# Minibinder design against the Bacillota abasic site processing protein

The target was the abasic site processing protein from Bacillota.

Target sequence: MCGRYLLDMDTVEISNILHNIKWSCGETLKTGEIYPTNTVPMITSRGVTFAKWGFPKWDNKGVVINARVEGLQERRMFKSLVKNKRCIIPANGYFEWKQIGGSKVKEKYLIDNKGKILYMAGLYDTVEESSTQLSFLDHNTQTYLAFAIITKDANDSVSHVHHRMPLIFNKEEMEMWLSGYDLSALLSQNNIALQYSMDH

Starting binder: LSYLVNQYGFDKSLYSDELLQEIQTFMEKMEALEPDENVVPLSIYKLVDLKQNGASPEEVRDFIKAVLADEFGNQ

All structures and outcomes here were computed predictions, and none was measured.

## Candidate 1: Y8L and P41E

Binder Y8, in helix 1, grazed target M1, R4 and Y35, while binder P41, in the strand, brushed target K61 and G62. With both replaced, the design was predicted to bind far worse. It could not be placed reliably on the target, leaving no contacts to interpret. Losing proline's rigidity or tyrosine's bulk may have unsettled the binder.

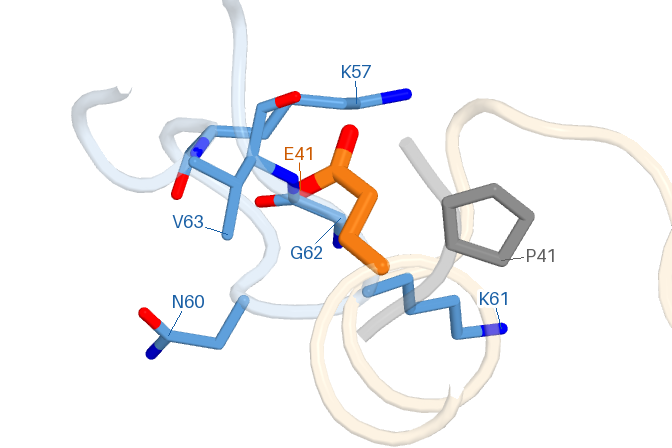
P41E overlaid on the earlier pose, with the old side chain gray, the new one orange, and target K57, N60, K61, G62 and V63 blue. Each close-up shows one of several predicted models, with close polar atoms joined by dashes; the text follows the consensus of the predictions, so the two can differ.

## Candidate 2: E71D

Binder E71, in helix 4, had no stable target contact. Shortening it to aspartate strengthened the modelled interaction, and this became the working design. D71 also lacked a partner, but binder Y45 gained packing against target P36 and K52 and a hydrogen bond to the target W53 backbone. The benefit was presumably indirect.

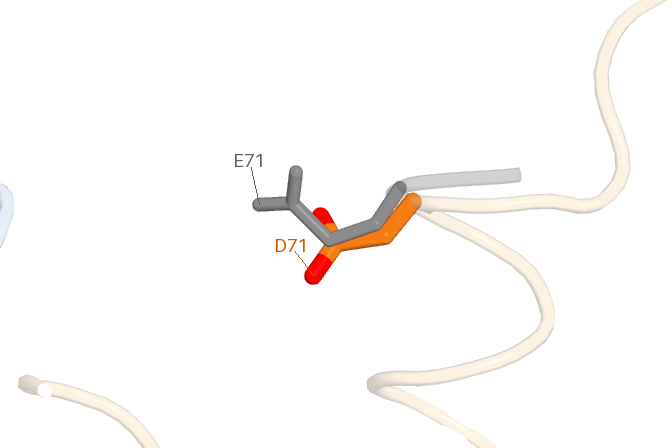
E71D, with no target residue close enough to draw.

## Candidate 3: N6D

In helix 1, binder N6 made a backbone hydrogen bond with target R4 and another hydrogen bond to target W97. Aspartate was predicted to be tolerated but brought no gain and was not kept. D6 retained the R4 bond and rested against W97, suggesting that a similarly sized acid fitted here.

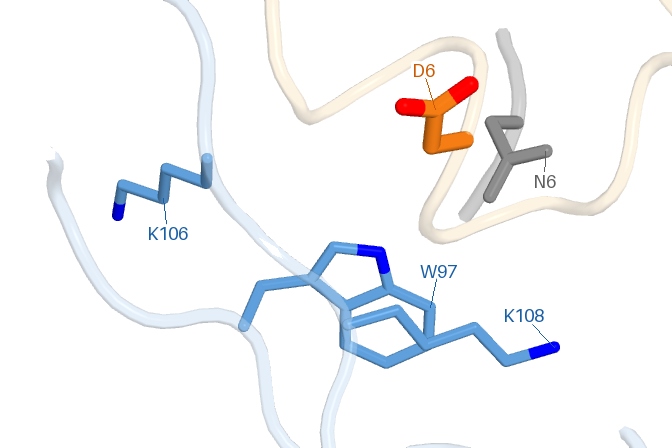
N6D beside target W97, K106 and K108.

## Candidate 4: M27F

Binder M27, in helix 2, made no lasting contact with the target. The phenylalanine candidate was inferior by the score and was dropped. F27 made none either, yet binder N6 lost its bond to target W97, and binder N38 lost backbone pairing with target N66 and packing against target R68. A rigid ring may have disturbed the binder's own packing.

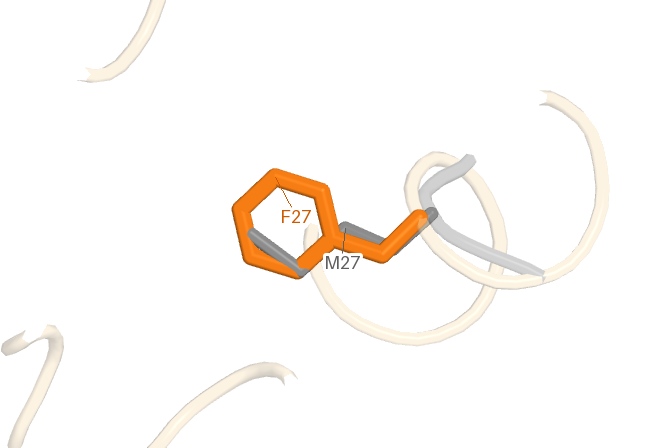
M27F, with no target residue within drawing range.

## Candidate 5: S43G and A69K

Neither binder S43 in helix 3 nor A69 in helix 4 engaged the target steadily. Predicted binding stayed about the same, and the working design stood. The new residues found no partners. Binder E34 and V40 gained packing against target K57 and P36, respectively, while binder Y45 lost its bond to target W53.

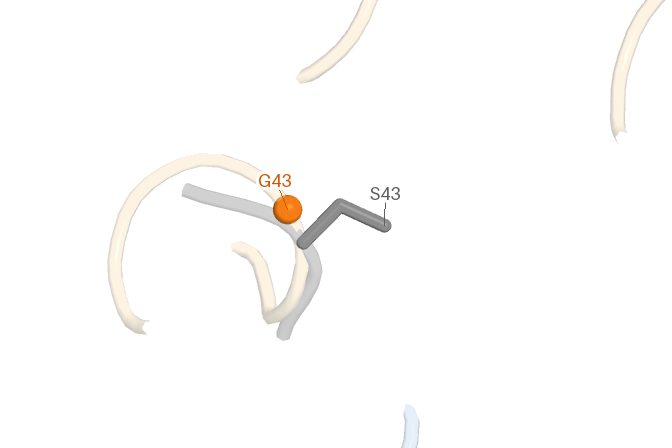
S43G, with no target residue near enough to show.

## Candidate 6: V39Y

Binder V39, in the strand, nestled against target K57, G62, V63 and V64. Tyrosine made the modelled interaction much weaker and was rejected. Y39 hydrogen-bonded to the target backbone at K61 and G62 but left both target valines. The pose shifted, breaking binder N6's hydrogen bonds and binder N38's pairing with target N66. The ring was probably too large for this site.

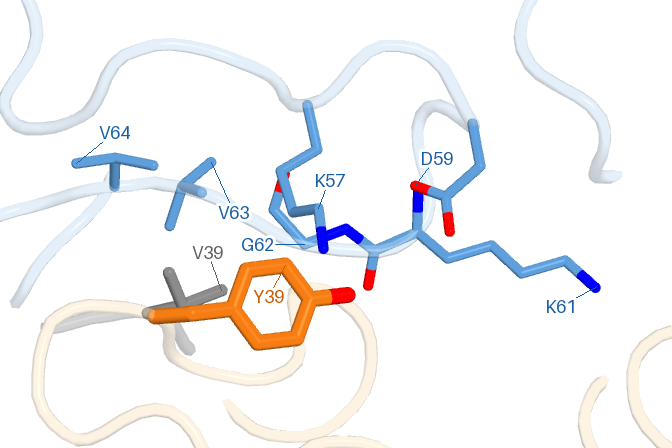
V39Y among target K57, D59, K61, G62, V63 and V64.

## Candidate 7: N6F and E37R

Binder N6 bonded to target R4 and W97, and binder loop residue E37 formed a salt bridge with target R68. Together the mutations were predicted to be severely damaging, and neither was kept. F6 held only the backbone bond to R4, while R37 lost the bridge and merely skimmed target M1. Added bulk at position 6 or a large cation near R68 could have been responsible, but the effects were not separated.

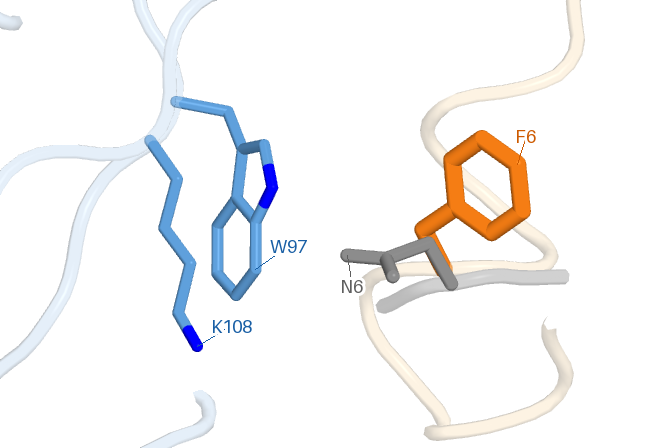
N6F next to target W97 and K108.

## Candidate 8: N6D and S43G

This candidate combined mutations at binder N6, partner of target R4 and W97, and binder S43, which had no steady partner. It was about level by the score and was not adopted. D6 preserved both hydrogen bonds, and binder V40 gained packing against target P36. Aspartate again appeared to stand in for asparagine.

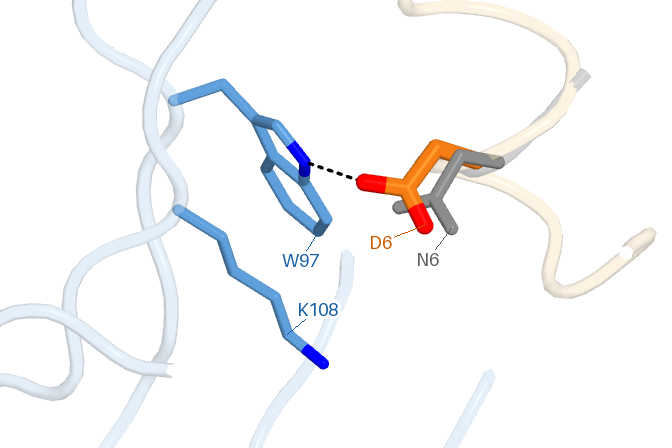
N6D alongside target W97 and K108.

## Candidate 9: Q7E and E34D

Binder Q7, in helix 1, lay against target W97 and made a backbone hydrogen bond with target R4. Binder E34, in a loop, formed a salt bridge with target K57. The modelled interaction hardly changed in strength, so the working design remained.

Both replacements kept their contacts, probably because E7 preserved shape and D34 preserved charge. Binder N6 lost its hydrogen bonds and binder N38 its pairing with target N66, perhaps offset by new packing against target Y35 and P36.

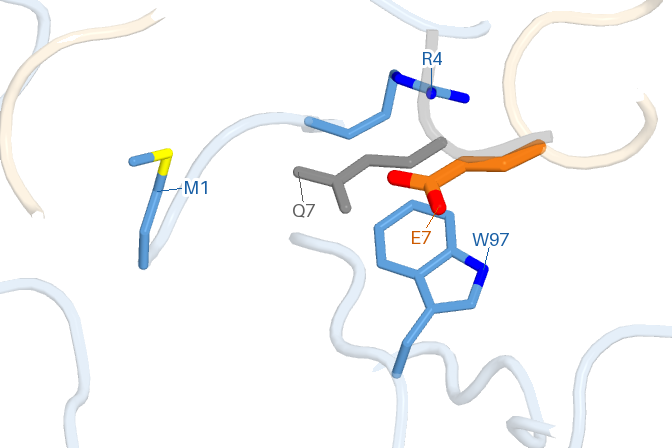
Q7E with target M1, R4 and W97.

## Candidate 10: N6Q and Y45F

Binder N6 bonded to target R4 and W97. Binder Y45, in helix 3, leaned on target P36, T37, K52 and V63 and bonded to the W53 backbone. The double mutant was predicted to bind worse and was set aside.

Q6 lost the W97 bond, F45 lost P36 and, lacking a hydroxyl, the W53 bond, and binder N38 left target R68. Each of those bonds had disappeared before without a net penalty, so neither alone offered a convincing explanation.

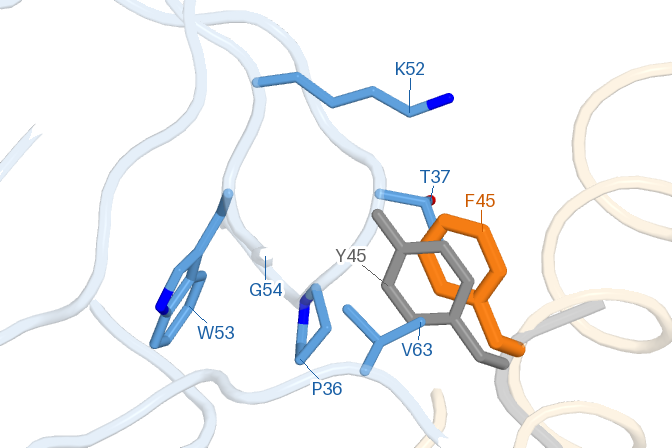
Y45F near target P36, T37, K52, W53, G54 and V63.

## Candidate 11: G9D and D71E

Binder loop residue G9 lightly touched target R4 and Y35, while binder D71, here returned to its starting glutamate, had no stable contact. The candidate was superior by the score and became the working design.

E71 now packed and formed a salt bridge with target K61. Binder Y8 and Y45 gained packing against target Y35, and binder V40 against target P36, although binder N6 lost both hydrogen bonds and binder N38 left target R68. D9 sat near the like-charged target E33, which did not explain a gain. Because E71 had made no bridge in the starting binder, replacing the flexible glycine may have altered how the binder settled.

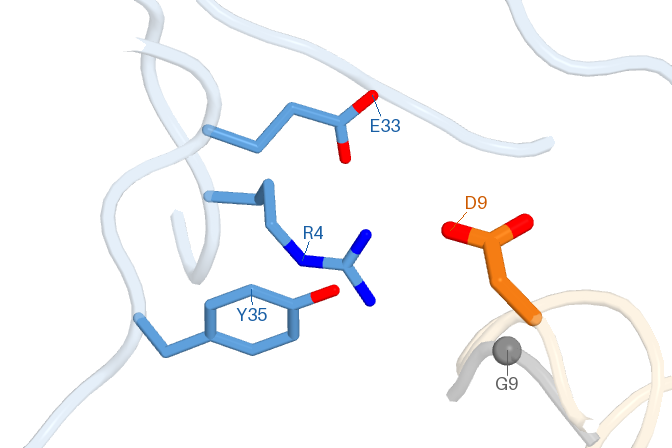
G9D near target R4, E33 and Y35, with the old binder overlaid on the new pose.

## Candidate 12: L42D and Q52Y

In helix 3, binder L42 packed against target K61 and paired with its backbone, while binder Q52 grazed target K30 and Y35. Predicted binding fell sharply, and the pair was discarded.

Both replacements kept those contacts, and binder Y45 gained target T37. However, binder N38 lost its pairing with target N66, and binder V39 and E71 lost packing against target V63 and K61, respectively. Placing a charge where leucine had packed was a plausible cause, though Q52Y may have contributed.

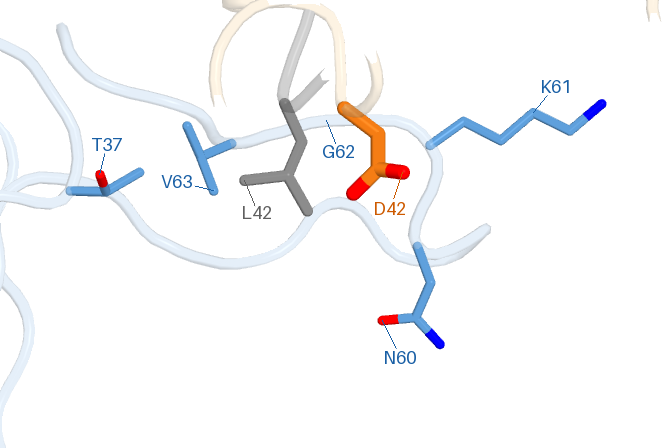
L42D among target T37, N60, K61, G62 and V63.

## Candidate 13: Q7S and Y45I

Binder Q7 contacted target R4 and W97, and binder Y45 now rested on target Y35 and P36. These mutations weakened the modelled interaction and were not carried forward. S7 kept both contacts, but I45 moved to target T37 and V63, and the three contacts lost in candidate 12 disappeared again. Branched isoleucine may have been a poor substitute for a flat ring, although Q7S could not be excluded.

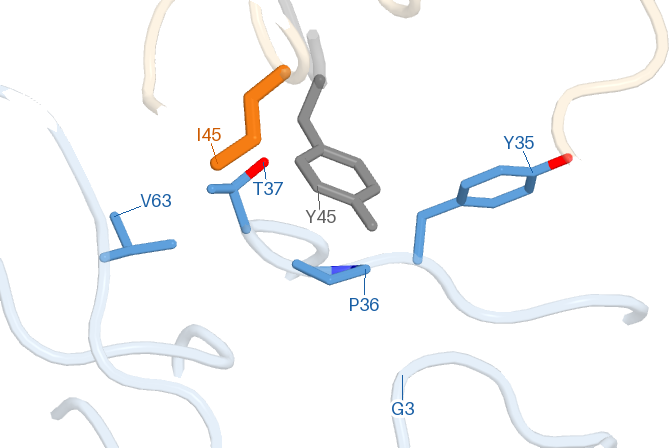
Y45I beside target G3, Y35, P36, T37 and V63.

## Candidate 14: E37D

Binder E37 still formed its salt bridge with target R68. The shorter acid was predicted to be tolerated, without displacing the working design. D37 kept the bridge, suggesting that either length could reach, while binder V39 lost contact with target V63.

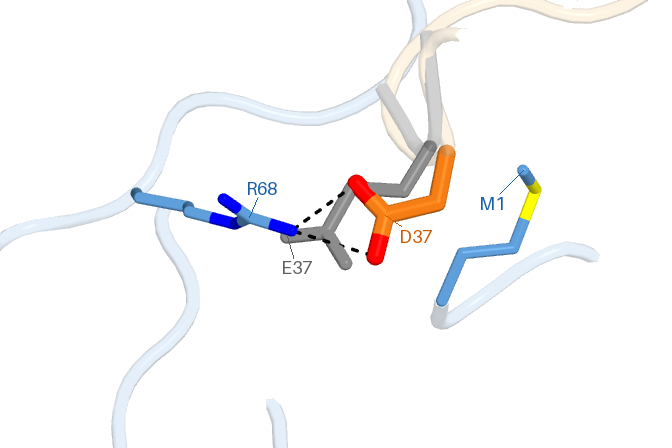
E37D with target M1 and R68.

## Candidate 15: E37K and V39A

Binder E37 paired with target R68, and binder V39 sat against target K57, G62, V63 and V64. The candidate was predicted to bind about as well as the working design, which was retained.

K37 only brushed target M1, and A39 kept only V64. New salt bridges from binder D36 to target K57 and binder D70 to target K61 may have compensated, along with renewed packing of binder N38 against target R68.

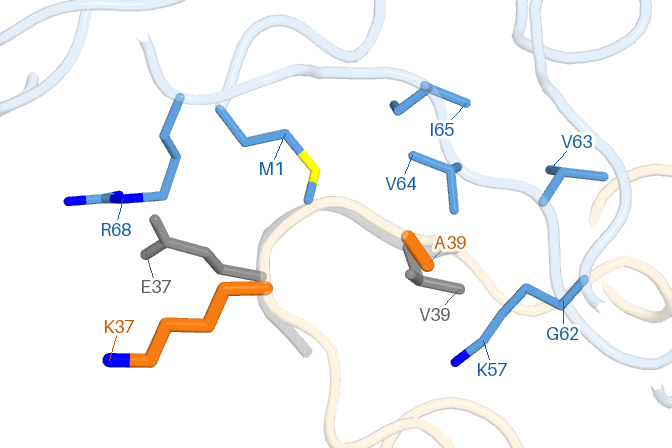
V39A and E37K among target M1, K57, G62, V63, V64, I65 and R68.

## The resulting design: G9D

The best design was candidate 11: LSYLVNQYDFDKSLYSDELLQEIQTFMEKMEALEPDENVVPLSIYKLVDLKQNGASPEEVRDFIKAVLADEFGNQ

It was predicted to bind far better than the starting binder, with a confidently modelled interface. Since position 71 had reverted, G9D was the only net mutation and accounted for that difference, apparently indirectly.

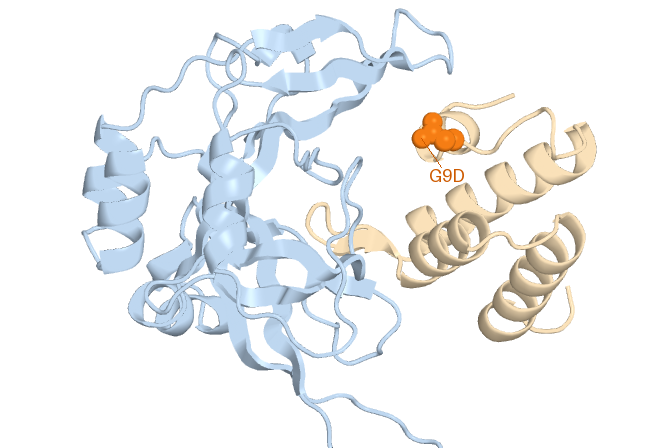
The final complex, with the target pale blue, the binder pale orange and the G9D side chain as orange spheres.

## What the predictions favored

The predictions favored a binder whose N38, V40 and L42 paired backbone to backbone with target I65 and N66, V63, and K61, respectively. Nonpolar side chains accompanied this pairing, with binder V40 against target M1, P36 and I65. Binder position 39 appeared to need a compact residue: valine fitted, alanine was tolerated alongside E37K, and tyrosine was strongly disfavored.

Around this core, the favored design placed binder Y8, Y45 and V48 against target Y35, binder Q7 against target R4 and W97, and binder Y3 against target K104 and K106. Aspartate was preferred to glycine at binder position 9. Binder acids at 34, 37 and 71 met target K57, R68 and K61, respectively. Either acid served at 34 and 37, and the R68 bridge was dispensable in one combination.

Besides V39Y, the predictions argued directly against M27F. They also suggested caution with larger residues at binder position 6, replacement of Y45, and Y8L, P41E, E37R, L42D, Q52Y and Q7S, although these were tested only in pairs.